Side-chain requirements of a minibinder against a Natrinema output domain protein

A lone arginine stands among the acidic and hydrophobic residues of the site considered here, on a halobacterial output domain-containing protein from Natrinema. No binding measurements enter this account; all structures and outcomes are predictions.

The target sequence, possibly one domain of the protein, is: MPVVSPVQTKLPSIAIVESVAAHEGVDPVDLEVPLYDVIDPDALDTLLQGASKDEPTEPLEIEFTYVGYDVTVTRDGAVHVTESG

The starting 63-residue minibinder is: QSKKSLKGVDSYIRVRDGKNIFEAYFDKNGKILEMRAEMYSERGAEILKDFMKQVARVMARLQ

This is the structural model for those sequences.
Amino acid sequence: MPVVSPVQTKLPSIAIVESVAAHEGVDPVDLEVPLYDVIDPDALDTLLQGASKDEPTEPLEIEFTYVGYDVTVTRDGAVHVTESG
Amino acid sequence: QSKKSLKGVDSYIRVRDGKNIFEAYFDKNGKILEMRAEMYSERGAEILKDFMKQVARVMARLQ
Repeated sequence: MPVVSPVQTKLPSIAIVESVAAHEGVDPVDLEVPLYDVIDPDALDTLLQGASKDEPTEPLEIEFTYVGYDVTVTRDGAVHVTESG
Repeated sequence: QSKKSLKGVDSYIRVRDGKNIFEAYFDKNGKILEMRAEMYSERGAEILKDFMKQVARVMARLQ
């Protein structure tokens, strides 16, 4: 399975929407519930970007529920999506 | 410290940034079942501000 993408500059909010859309089997623009109905995507992106700017890293992890999925985002921008059980 | 197994939890939001920890757990109606906030320094206060906006957003979507 492919592991590496050529560019990793994607905002966490965009990565979340893309991952959830993939789980739903639709394009991101076709998701019926937009991310901003659930969480402030600008605040999320700012928090993750600001934390990485100032100091050598402390752990940063954001977790929340989005349309029946558990979403976890870490400082490195990794997004993990699993169905809420 | 996962609170996901609490009875009645439908959704949650959790932020950890170093020693700063903010958690909120909601029932299906958006009512808060439990909240936790441990903050250290001005960085913690900044995160709390954003965290509370997110809590309010969850509570409002069920009205």

The binder's first strand pairs with the target strand spanning Glu61 to Thr65, while its helix lies against target Tyr36, Ile39, Asp40, Ala43 and Leu47. Each design is built on, and compared with, the best so far, termed the template.

Tyr12His, in the binder strand, is predicted to preserve affinity. Histidine keeps the backbone hydrogen bonds to target Thr65 and the contact with Glu63, exchanging tyrosine's contact with target Asp70 for another hydrogen bond to Thr65. Gains and losses may balance, and the template is retained.

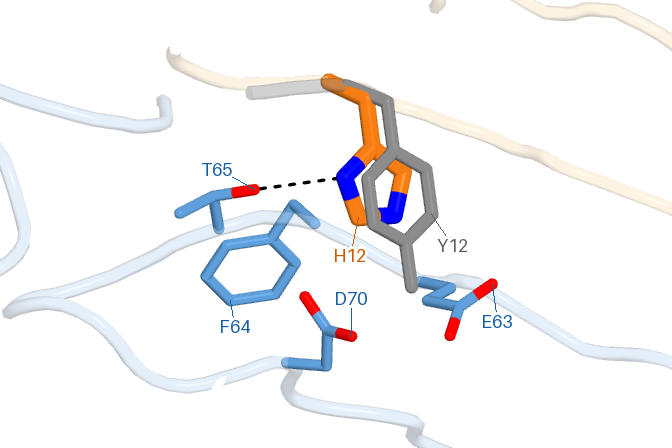
Tyr12His, with the old side chain gray, the new one orange, and target Glu63, Phe64, Thr65 and Asp70 blue. Throughout, dashed lines are the polar contacts of just the one model drawn; the text goes by what most predictions agree on, which may be fewer bonds.

Carrying Arg57Leu in its helix, the binder probably binds no differently from the template. Arginine hydrogen-bonds to the backbone of target Tyr36 and rests against Tyr36, Ile39 and Asp40, whereas leucine reaches only Ile39. A new salt bridge from binder Arg61 to target Asp37 may compensate. Arginine stays.

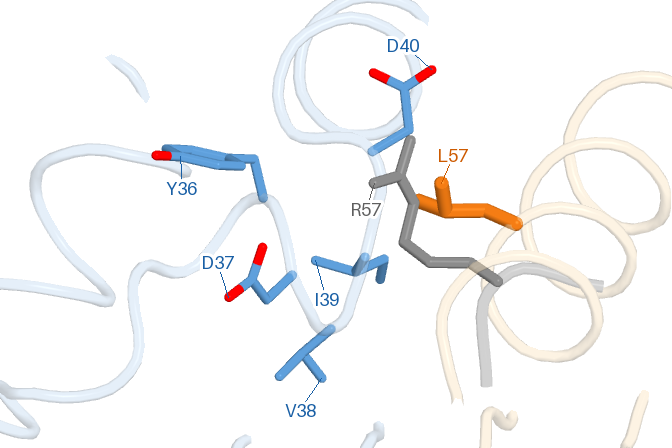
Arg57Leu beside target residues Tyr36 to Asp40.

Adding Tyr12Lys+Asp17Glu should make binding much tighter. Where tyrosine merely lies against target Glu63 and Asp70, lysine forms salt bridges with both and preserves the strand pairing. Further along the binder strand, the longer Glu17 retains aspartate's contact with target Leu60 and salt bridge with Arg75, and also reaches Glu58. Better charge complementarity is a plausible cause, although the two contributions cannot be separated. This design becomes the template.

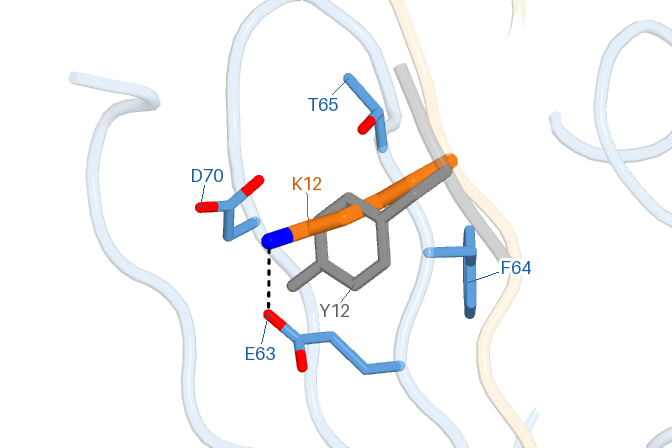
Tyr12Lys with target Glu63, Phe64, Thr65 and Asp70.

With Ser11Lys+Glu17Asp, binding is expected to decrease sharply relative to the template. Lysine touches target Thr65 as serine does. Aspartate keeps the salt bridge with target Arg75 but sits near the like charges of Glu55 and Glu58, and binder Arg57 loses its salt bridge with target Asp40. Repulsion may contribute, but either substitution could be responsible, and neither is kept.

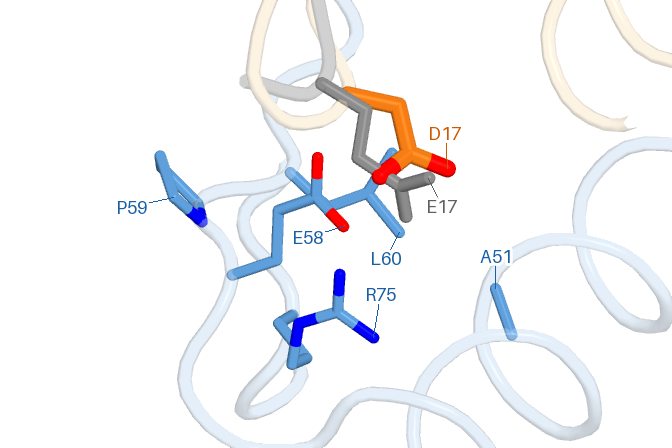
Glu17Asp among target Ala51, Glu58, Pro59, Leu60 and Arg75.

For the Lys12His+Arg43Leu variant, binding probably deteriorates. Histidine contacts target Glu63, Phe64 and Thr65 but forms neither of lysine's salt bridges. In the helix, leucine removes a positive charge near target Arg75 without finding a stable partner. The lost ion pairs seem to outweigh any relief of repulsion, and the template stands.

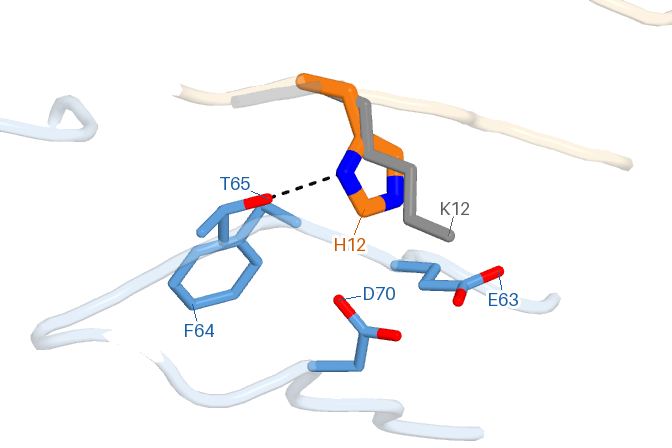
Lys12His against target Glu63, Phe64, Thr65 and Asp70.

Ile13Thr is predicted to leave affinity about where it is. In this template, either side chain only grazes target Glu63 and Phe64, which may explain why a polar, similarly β-branched residue is tolerated at this strand position. It is not adopted.

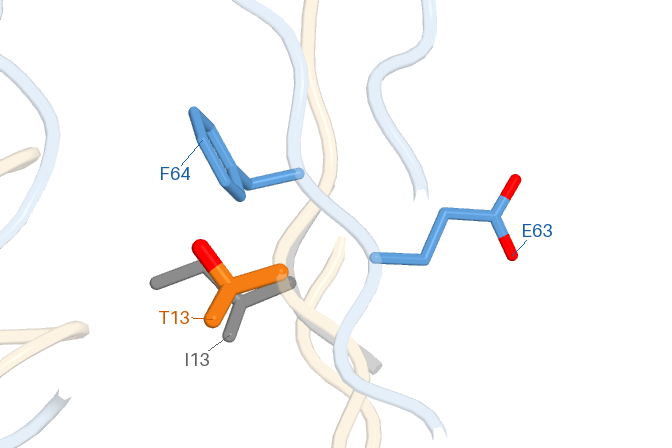
Ile13Thr near target Glu63 and Phe64.

With Arg16Met, the binder is probably neither stronger nor weaker than the template. Both residues pair with target Glu61 through the backbone, an interaction that needs no charged side chain, and binder Arg14 gains a salt bridge to that glutamate. The template keeps Arg16.

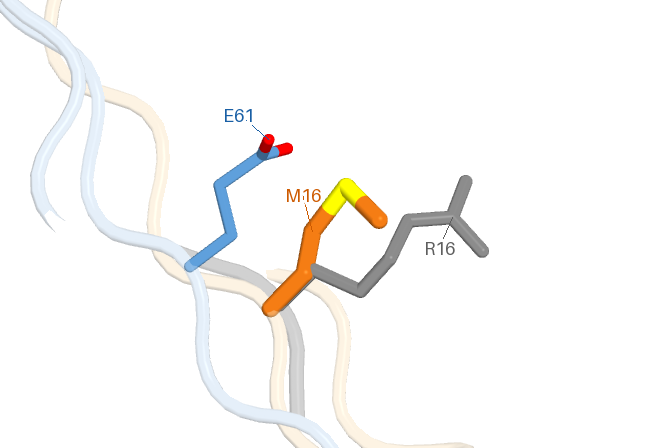
Arg16Met opposite target Glu61.

Introducing Lys12Pro should make binding far weaker. The salt bridges with target Glu63 and Asp70 and the hydrogen bonds to Thr65 all disappear, and binder Ser11 also loses touch with target Thr65. Proline lacks an amide hydrogen and constrains the backbone, so it probably disrupts strand pairing as well as removing the charge. It is discarded.

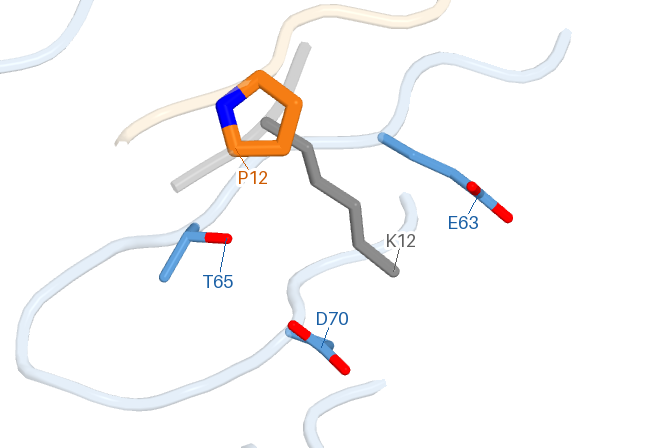
Lys12Pro with target Glu63, Thr65 and Asp70.

Once Arg14Gly+Glu17Gln is introduced, binding is expected to stay level with the template. Glycine keeps the backbone pairing with target Glu63 but gives up arginine's salt bridge to it. Glutamine loses the salt bridge with target Arg75, instead hydrogen-bonding to Glu58 and touching Asp54 as well as Leu60. Binder Lys12 also loses its bridge to target Asp70. New interactions of binder Arg43 and Ile47, with target Asp54 and Leu47 respectively, may offset these losses. The template is unchanged.

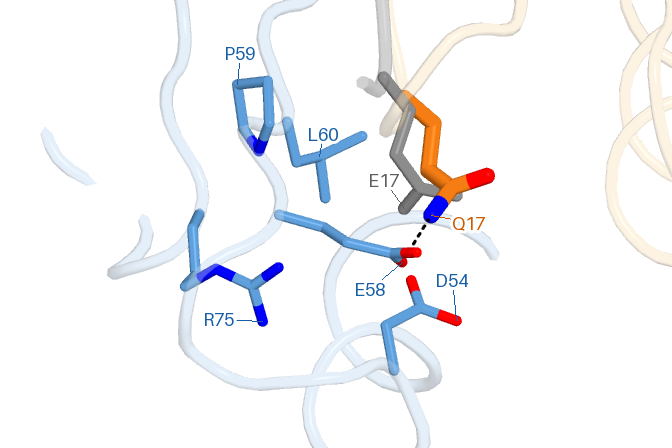
Glu17Gln among target Asp54, Glu58, Pro59, Leu60 and Arg75.

For Arg16Tyr+Arg57Asp, binding probably deteriorates severely. The complex cannot be modelled reliably, so the new contacts are unknown. In the template, Arg57 forms a salt bridge with target Asp40, and an aspartate there might be repelled, but an effect of tyrosine in the strand cannot be excluded. Both are dropped.

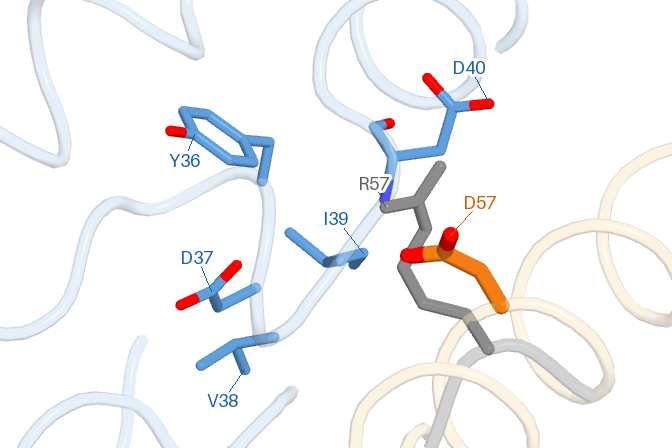
Arg57Asp with target residues Tyr36 to Asp40.

Arg14Val, compared with the template, is predicted to preserve affinity. Valine, which suits strands, maintains the backbone hydrogen bond with target Glu63 while losing arginine's side-chain contact and salt bridge. That bridge thus appears dispensable, though the template retains arginine.

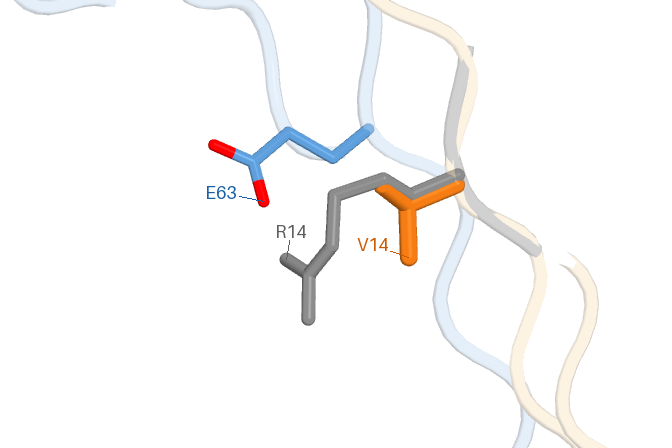
Arg14Val opposite target Glu63.

Carrying Lys12Arg, the design is probably a weaker binder than the template. Although equally charged, arginine keeps only the backbone hydrogen bonds to target Thr65 and bridges to neither Glu63 nor Asp70. Binder Glu17 also loses contact with target Glu58. The longer, bulkier side chain may place its charge less well, and lysine stays.

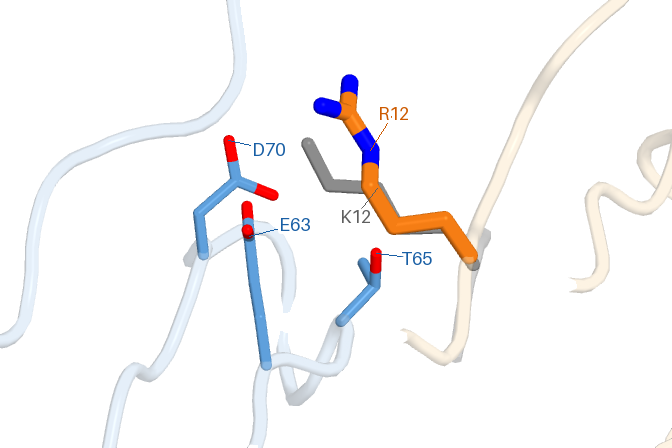
Lys12Arg beside target Glu63, Thr65 and Asp70.

Adding Ser11Ala+Arg14Tyr should weaken binding. Alanine preserves serine's contact with target Thr65, tyrosine lies across target Glu61 and Glu63 without arginine's salt bridge, and binder Lys12 loses its bridge to target Asp70. Both bridges also vanish in Arg14Gly+Glu17Gln at no predicted cost, so their loss alone does not explain the result. The pair is set aside.

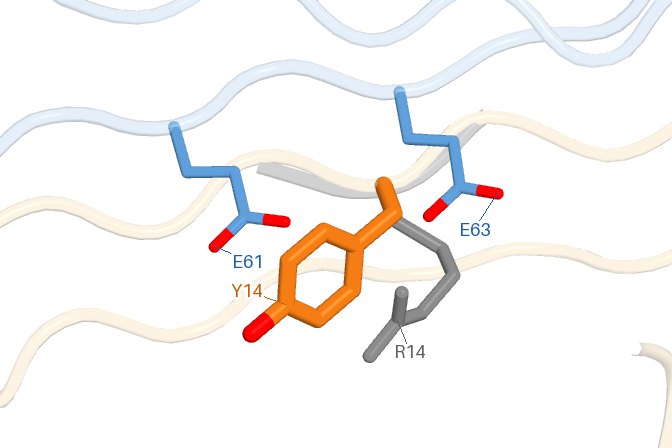
Arg14Tyr with target Glu61 and Glu63.

With Lys12Ile+Arg61Gln, binding is expected to decrease. Isoleucine maintains strand pairing and touches target Glu63 and Phe64, but cannot form salt bridges. In the helix, glutamine still meets target Asp37 but lacks arginine's hydrogen bond to its backbone. Each substitution removes a positive charge facing an acidic surface, so either may contribute, and neither is retained.

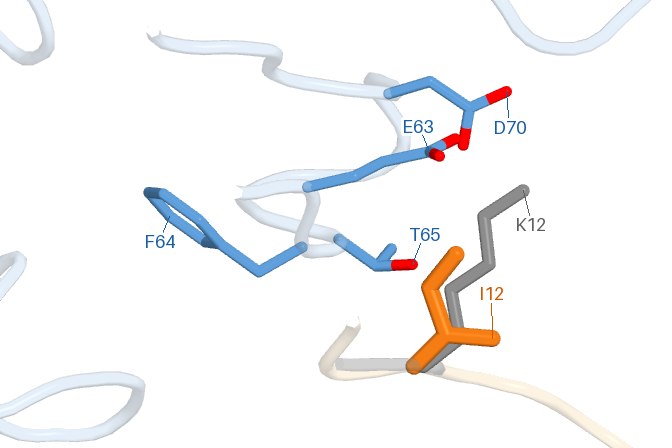
Lys12Ile against target Glu63, Phe64, Thr65 and Asp70.

For the Val58Ile variant, binding probably improves. This helix residue only brushes target Val38 both before and after gaining a carbon. Elsewhere, binder Ile13 gains contact with target Phe64, while binder Glu17 loses contact with target Glu58. The contacts offer no clear explanation. This design becomes the template.

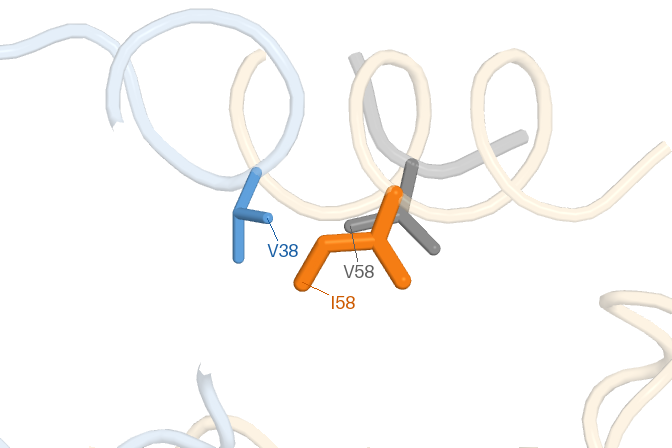
Val58Ile near target Val38.

Val15Ile+Asp50Phe is predicted to enhance affinity greatly. In the strand, isoleucine rests on target Ile62 just as valine does. In the helix, aspartate has no lasting contact in the template, whereas phenylalanine settles against target Ile39, Ala43, Leu44 and Leu47. Binder Ile58 now engages target Val38, although binder Gly18 loses its backbone hydrogen bond to target Pro59. Covering the hydrophobic patch with an aromatic ring is a plausible source of the gain, but neither substitution is tested alone. Both are kept.

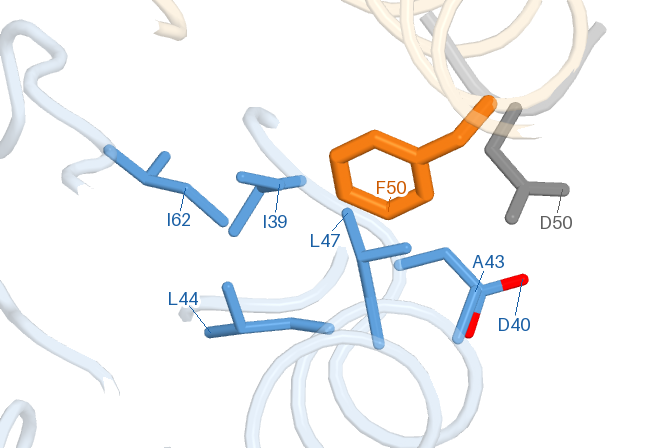
Asp50Phe among target Ile39, Asp40, Ala43, Leu44, Leu47 and Ile62.

The best design overall thus carries Tyr12Lys+Val15Ile+Asp17Glu+Asp50Phe+Val58Ile. Its interface is modelled with confidence, and it is predicted to bind far better than the starting binder.

Its sequence is: QSKKSLKGVDSKIRIREGKNIFEAYFDKNGKILEMRAEMYSERGAEILKFFMKQVARIMARLQ

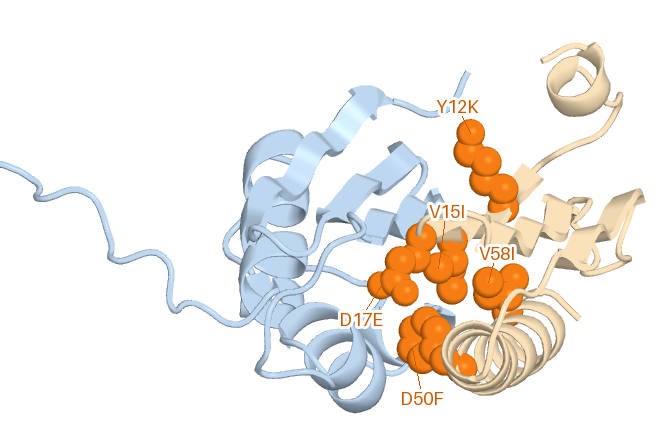
The whole final complex, with the target pale blue, the binder pale orange, and side chains that differ from the start as orange spheres.

Against this target, the predictions favor a binder that combines intact strand pairing with a helix presenting both hydrophobic and basic side chains. Binder positions 12, 14 and 16 supply the backbone hydrogen bonds. Lysine is preferred at 12, where it reaches target Glu63 and Asp70, while positions 13, 14 and 16 tolerate the single substitutions tried. Glutamate at 17, facing target Arg75, belongs to the favored combination, although glutamine is tolerated alongside Arg14Gly.

The favored nonpolar residues are phenylalanine at binder position 50, over the target's hydrophobic patch, together with isoleucine at 15 against target Ile62, and isoleucine at 58 beside target Val38. Binder Arg57 and Arg61 complement target Asp40 and Asp37, though leucine also serves at 57. The predictions argue most directly against proline at 12, and less strongly against arginine there. Evidence from paired substitutions also counsels against replacing that lysine with histidine or isoleucine, or placing aspartate at 17 or 57, near the target's own carboxylates.